The target was a bacterial YdhG-like domain-containing protein.

Target sequence: MNANPDSVVEQVFTSYPVGIREPLLELRALIIEVAAATEGVGPLTETLKWGQPSYLTEQSKSGTTVRIDQFDEGHVAVLVNCQTTLIETARIAFPDLTYSKSRAIVLPTSDELPRDELGLFIAMALTYKLRK

Starting nanobody, numbered sequentially along the chain: DVQLQASGGGSVQAGGSLRLSCVASQNLSSFEFMGWYRQVPGSQRERVALIVDGRTAYAGSVEGRFTISRDNAKNSIYLQMNNLKPEDSAVYYCRAIIPRSYWGQGTQVTVSS

A model of the two together, with the target as the first chain:
Amino acid sequence: MNANPDSVVEQVFTSYPVGIREPLLELRALIIEVAAATEGVGPLTETLKWGQPSYLTEQSKSGTTVRIDQFDEGHVAVLVNCQTTLIETARIAFPDLTYSKSRAIVLPTSDELPRDELGLFIAMALTYKLRK
Amino acid sequence: DVQLQASGGGSVQAGGSLRLSCVASQNLSSFEFMGWYRQVPGSQRERVALIVDGRTAYAGSVEGRFTISRDNAKNSIYLQMNNLKPEDSAVYYCRAIIPRSYWGQGTQVTVSS
Repeated sequence: MNANPDSVVEQVFTSYPVGIREPLLELRALIIEVAAATEGVGPLTETLKWGQPSYLTEQSKSGTTVRIDQFDEGHVAVLVNCQTTLIETARIAFPDLTYSKSRAIVLPTSDELPRDELGLFIAMALTYKLRK
Repeated sequence: DVQLQASGGGSVQAGGSLRLSCVASQNLSSFEFMGWYRQVPGSQRERVALIVDGRTAYAGSVEGRFTISRDNAKNSIYLQMNNLKPEDSAVYYCRAIIPRSYWGQGTQVTVSS
């Protein structure tokens, strides 16, 4: 059992402002949902990387790490390793979303999350190493 | 380079069905992203149905009526289009991204009232 309700990751979620925490919890739920629904991904490991909630395919090794965090006062982000092609692909597939460099999708907290696009992006990330 | 060959278009009355096919020149498992898009003259291509592995997303105007699928053995993706409406008339293009974007040549769908 690695699910401790007072874990370091849960403390980080509690530390976000409410307007930031709610969208981040929604992103967390989406990441878990996509992992469960995507063949070959298996169980995720939730941890911190650079102080950010991070989701790893440690057991299956199917993908690359997905991180989430506050971007600024009015935005949250979904982050991936800048060495992947994921943000490049996302810019082409979803040109109306906002991005930062080669590592993040940037999402305003004032809008509903674009769950279809994000779900597809997360599926790409969690299966990244299965594509050859 | 990747080549995509789209087919299955044609003319059908409103309420009818068509099945579009798109055959890729290489293994589908190497693509990060695939989908169907459509275009009417004078407009930008709009997304219709997208697929990443088994996860799909649809434009609201086609949800419940269209189904995207893939068959890795045939290197193909499909678009089953049911209950077609005149506003579905367009040239339909398949697309693959790896991350460079490749498009099929398009196949015309015409739905008459």

Every structure and binding outcome here is a prediction about the interface, with no experiment behind it.

The first mutant combined F33Y in CDR1 with V52L, A57R and Y58R in CDR2. Computed binding went down sharply, and no reliable pose emerged. In the starting nanobody, Phe33 had rested on the target's Ala93 and Phe94, Val52 on its Leu120, Ala123 and Met124, and Ala57 on its Asp116 and Leu120, while Tyr58 grazed Asp116. Larger side chains may have crowded this mostly nonpolar surface, though no single mutation could be blamed. The starting design remained the incumbent, the best so far.

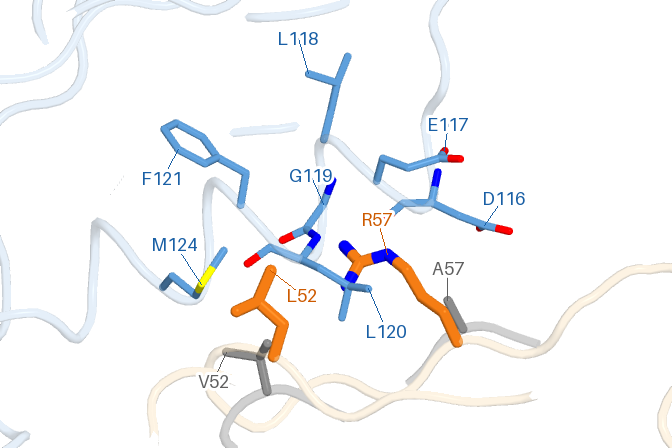
V52L and A57R, laid onto the earlier pose near target Asp116, Leu120 and Met124, with old side chains gray, new ones orange and target residues blue. In every panel, a dashed line is a polar contact in that particular model; the discussion ignores those that don't recur across predictions.

With S29F and E32S, both in CDR1, computed binding went down. The binder's Glu32 had hydrogen-bonded to target Thr85 and Thr89 and leaned against Arg131. The much shorter serine lost those bonds and only brushed the surface, which probably explains the drop. The new Phe29 offered little in return, staying at the fringe near target Arg131.

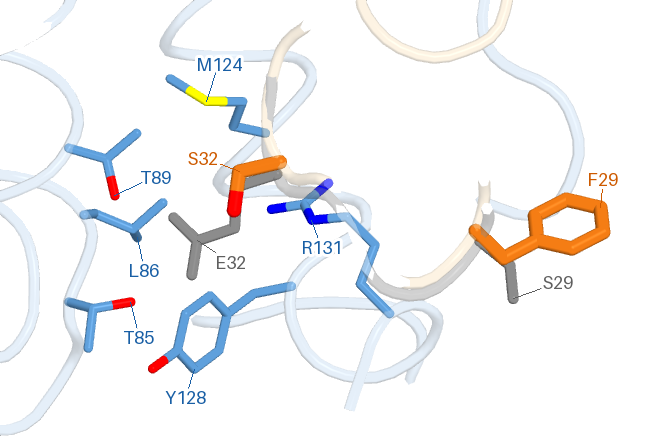
E32S and S29F, with target Thr85, Thr89 and Arg131.

Pairing E32V in CDR1 with L50I in CDR2 sent computed binding far down, leaving no trustworthy pose. Valine's side chain cannot form the hydrogen bonds that Glu32 had made to the target's threonines. Isoleucine branches closer to the backbone than leucine, so it may also have altered how binder position 50 met target Leu120.

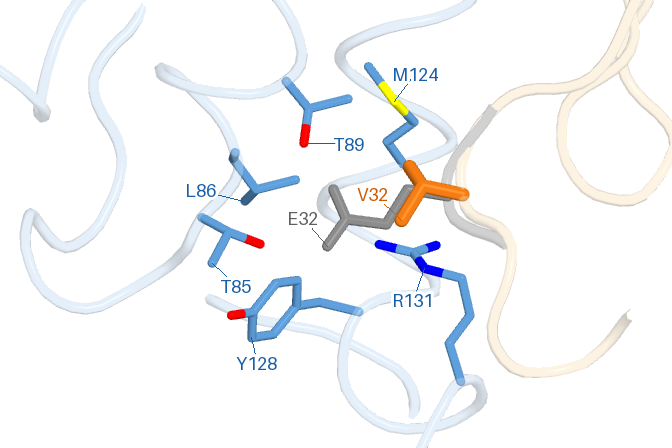
E32V beside target Thr85, Thr89 and Arg131.

Next came E32R and F33Y in CDR1, together with D53G and T56F in CDR2. Computed binding fell steeply, and the nanobody could not be placed with confidence. The binder's Arg32 put a positive charge where an acid had lain against target Arg131, a plausible source of repulsion. Gly53 removed the side chain that had hydrogen-bonded to target Thr127, whereas binder Thr56 had had little contact to lose.

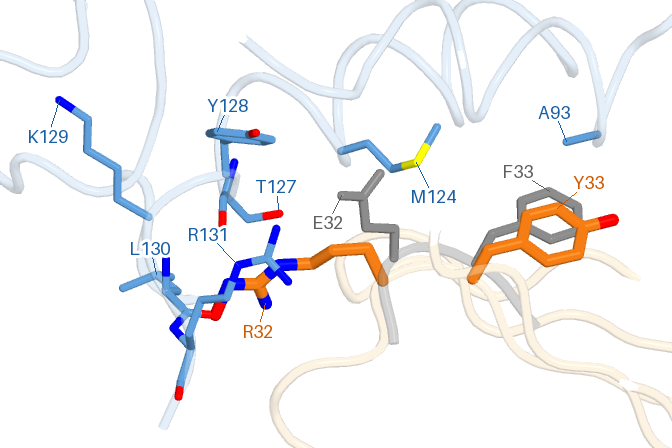
E32R and F33Y, with target Ala93, Met124, Thr127 and Arg131.

The fifth mutant carried E32D in CDR1 and D53V in CDR2, and computed binding went up. The binder's shorter Asp32 gave up the hydrogen bond to target Thr85, but kept the one to Thr89 and formed a salt bridge with Arg131. Its Val53 traded a hydrogen bond to target Thr127 for packing against Thr38 and Thr127. Threonine has a methyl group as well as a hydroxyl, so a small hydrophobic partner can suit it. Either mutation may have driven the gain, and both were carried forward in the new incumbent.

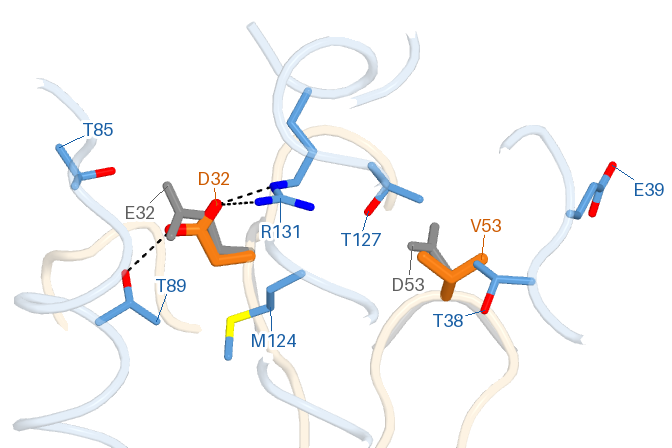
E32D and D53V among target Thr38, Thr89, Thr127 and Arg131.

On that background, D32V in CDR1 and I97F in CDR3 brought computed binding down. The binder's Val32 lay against target Thr89, Met124 and Arg131, but made neither the hydrogen bond nor the salt bridge. Its Phe97 kept isoleucine's contacts with target Thr89 and Ile92 while losing Ala93. Neighboring contacts shifted too, yet the new packing apparently did not make up for the missing polar interactions.

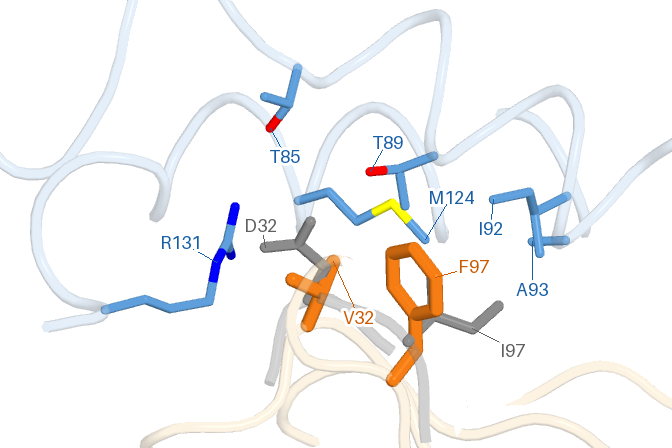
D32V and I97F, with target Thr89, Ile92, Ala93 and Arg131.

F33Y, L50S, V52N and I97L, spread across all three CDRs, lowered computed binding. The binder's Tyr33 and Leu97 kept their predecessors' partners, so the clearer changes were in CDR2. There, Ser50 scarcely reached target Leu120, and Asn52 exchanged packing on Leu120, Ala123 and Met124 for a hydrogen bond to the Leu120 backbone. Binder Ala57 also slipped off that leucine. Polar side chains seem to have been poor cover for this greasy helix face.

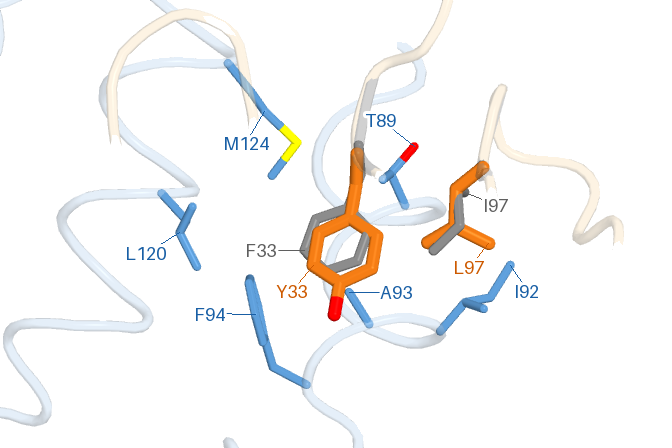
I97L and F33Y near target Thr89, Ile92, Ala93 and Phe94.

Another mutant brought together F33S in CDR1, Y58E in CDR2, and I97Y and S101R in CDR3. Computed binding went down a long way, with no dependable pose to inspect. Serine removed the binder's ring from target Ala93 and Phe94, and Glu58 added an acid near target Asp116. Either could have hurt, but their effects could not be separated from those of the CDR3 mutations near target Ile92.

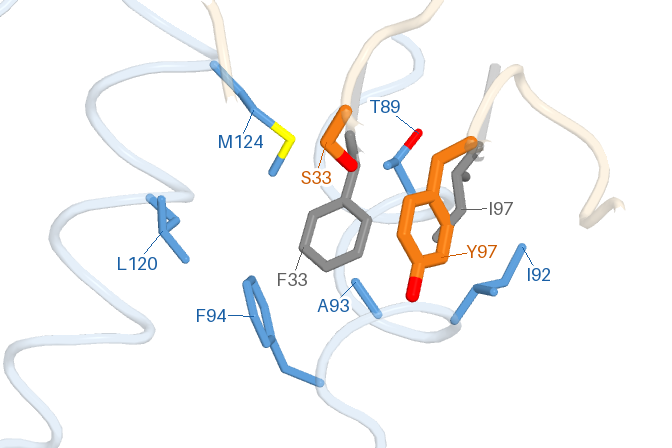
I97Y and F33S, with target Ile92, Ala93 and Phe94.

L28I and S29L in CDR1, R55L in CDR2 and P99G in CDR3 left computed binding about level. Binder positions 28 and 29 hardly engaged the target before or after. Leu55 lost arginine's salt bridge to target Glu33 but preserved the packing on Val34, Gly119, Leu120 and Ala123. Gly99 gave up proline's close fit against target Thr85, Glu88 and Thr89, and binder Ile97 left Thr89. The salt bridge and the proline therefore looked dispensable, unless opposing effects cancelled. The incumbent stayed.

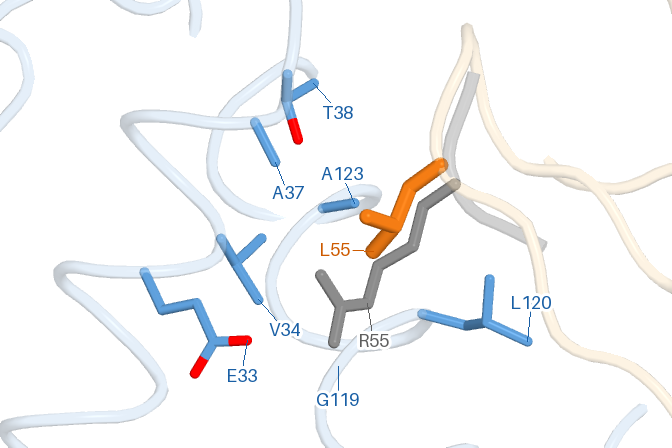
R55L beside target Glu33, Val34, Leu120 and Ala123.

When F31Y and D32E in CDR1 were combined with I97A and P99Q in CDR3, computed binding dropped sharply. The binder's Tyr31 found new partners, hydrogen-bonding to the backbone of target Glu39 and settling against Thr127 and Leu130. However, binder positions 32, 97 and 99 all lost steady contact, releasing the target helix around Thr89. The nanobody appeared to have shifted, gaining an edge contact at the expense of more valuable ones.

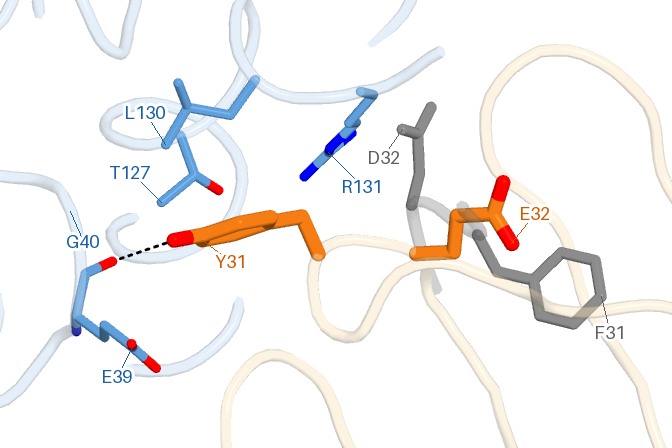
F31Y and D32E near target Glu39, Thr127, Leu130 and Arg131, with the old binder laid onto the new pose.

D32N in CDR1 and I51F in CDR2 took computed binding far down. The binder's Asn32 hydrogen-bonded to target Thr89 and Arg131, but a neutral amide cannot form a salt bridge. Phe51 made no lasting target contact, while nearby Val53 lost target Thr38 and Arg55 lost its bridge to target Glu33. The missing charge, a CDR2 disturbed by the bulky ring, or both could have been responsible.

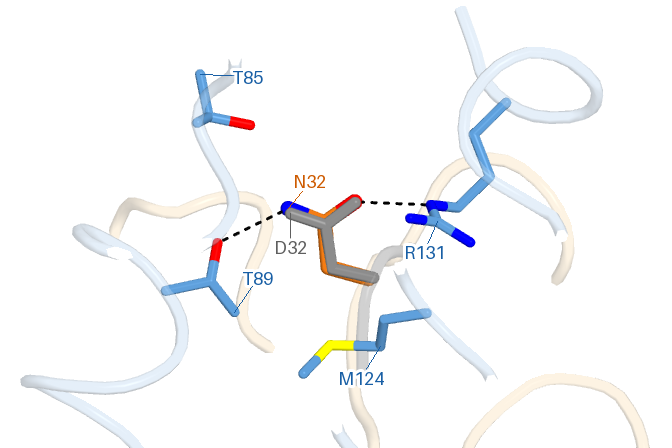
D32N, with target Thr89, Met124 and Arg131.

G54N, R55L and A57M in CDR2, along with I97Y in CDR3, moved computed binding up. Where glycine had made no steady contact, the binder's Asn54 hydrogen-bonded to the backbone of target Ala37 and Glu39. Leu55 lost the salt bridge and lay against target Val34, Ala37 and Thr38. Met57 kept alanine's partners and reached further, to target Phe94 and Glu117.

Across the interface, the binder's Tyr97 sat on target Thr89 and Ile92, and its Phe33 moved off Phe94 onto the same pair. Framework Arg47 gained a hydrogen bond to the backbone of target Ala93, while Pro99 withdrew from target Glu88 and Thr89. The wider reach of CDR2 plausibly helped, although no mutation could take sole credit. All four passed into the new incumbent.

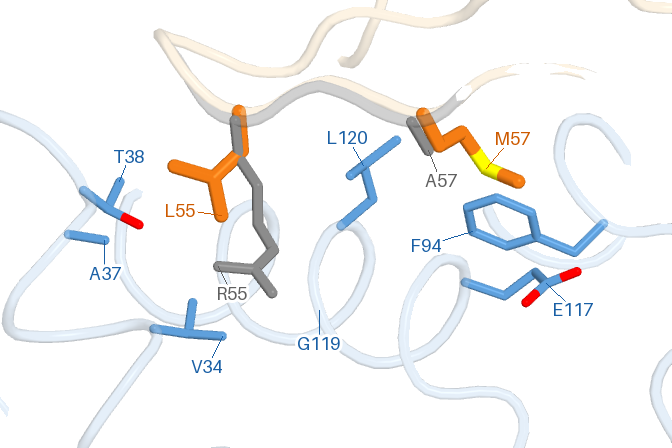
R55L and A57M among target Val34, Ala37, Thr38, Phe94 and Leu120.

After V52R in CDR2 and Y97M in CDR3, computed binding plunged and no convincing pose remained. The binder's Val52 had nestled against target Leu120, Ala123 and Met124, where a long, charged arginine would probably be hard to bury. Removing the tyrosine ring from target Thr89 and Ile92 may have added to the loss.

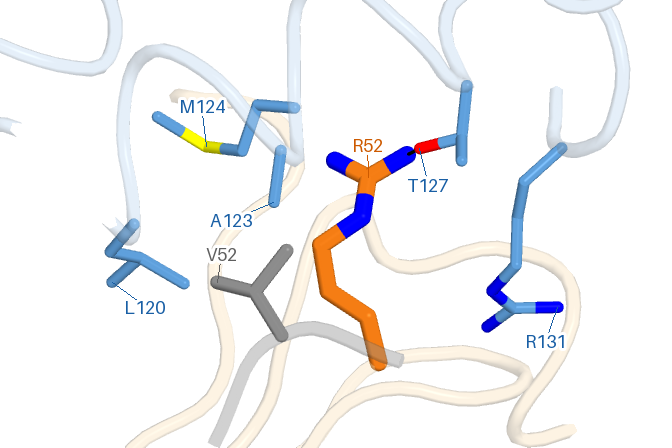
V52R near target Leu120, Ala123 and Met124.

The CDR2 pair V53F and L55K pushed computed binding down. The binder's Phe53 kept target Thr127 but left Thr38 for Leu130 and Arg131. Lys55 abandoned target Val34, Ala37 and Thr38 for Gly119, Leu120 and Ala123, roughly where arginine had once lain. Both side chains still made contact, which suggests that covering the patch around target Thr38 was worth more than the alternatives.

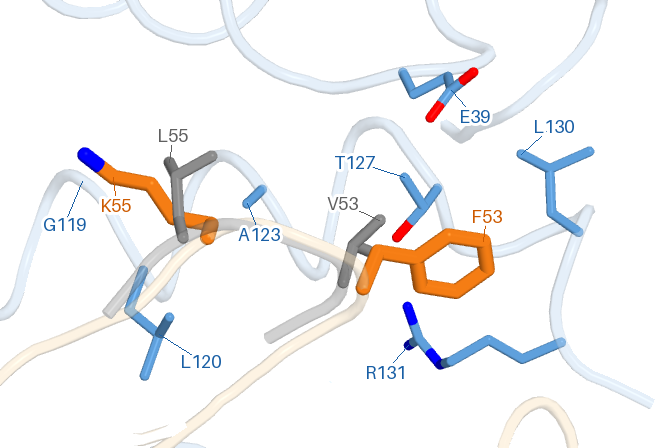
L55K and V53F, with target Leu120, Ala123, Thr127 and Leu130.

With S30Y in CDR1 and Y97L in CDR3, computed binding went down. Binder position 30 only skimmed target Arg131 either way. Leu97 held target Thr89 and Ile92 and added Ala93, and Pro99 regained its lost packing. But the binder's Phe33 lost target Ile92, its Arg47 lost the bond to Ala93, and its Met57 lost Phe94. In this background, tyrosine may have helped by positioning its neighbors.

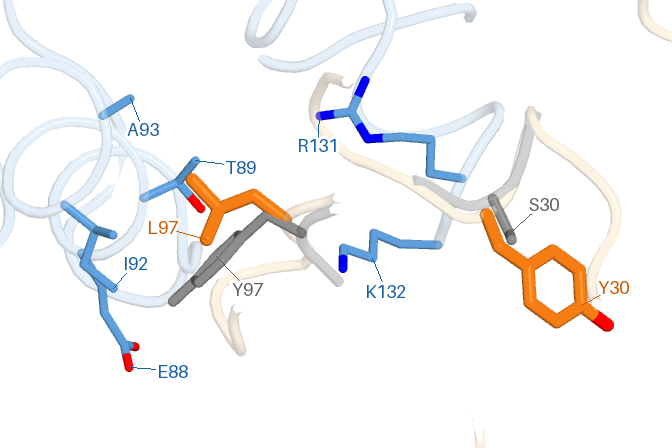
Y97L and S30Y, with target Thr89, Ile92, Ala93 and Arg131.

The best design overall was the twelfth mutant, carrying E32D, D53V, G54N, R55L, A57M and I97Y relative to the start. Its computed binding was far higher than the starting nanobody's, and its interface was confidently predicted.

Final sequence: DVQLQASGGGSVQAGGSLRLSCVASQNLSSFDFMGWYRQVPGSQRERVALIVVNLTMYAGSVEGRFTISRDNAKNSIYLQMNNLKPEDSAVYYCRAYIPRSYWGQGTQVTVSS

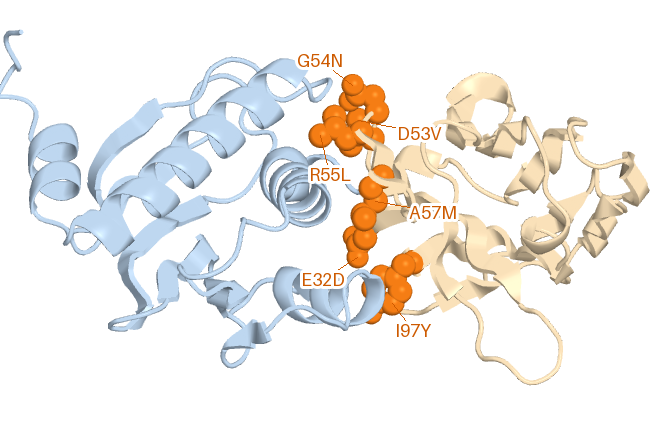
The whole final complex, with the target pale blue, the binder pale orange and side chains that differ from the start as orange spheres.

For this target, the predictions favored broad hydrophobic coverage with a few well-placed polar groups. Binder position 32 did best as an aspartate engaging target Thr89 and Arg131. Nonpolar Leu50, Val52 and Met57 covered the target surface around Phe94, Leu120 and Met124. Aliphatic Val53 and Leu55 flanked target Thr38, with Asn54 bonding to the nearby backbone. The binder's aromatic Phe33 and Tyr97 shared target Thr89 and Ile92, supported by the bond from framework Arg47 to target Ala93.

Because mutations always came in groups, these preferences remain inferences, and Tyr97 appeared in both a gain and a steep loss. Still, the predictions consistently went against mutants that removed the acid at binder position 32, replaced Phe33, or put larger or more polar side chains at 50 or 52. They favored keeping that acid, those rings and a snug, largely nonpolar CDR2 against the target's helices.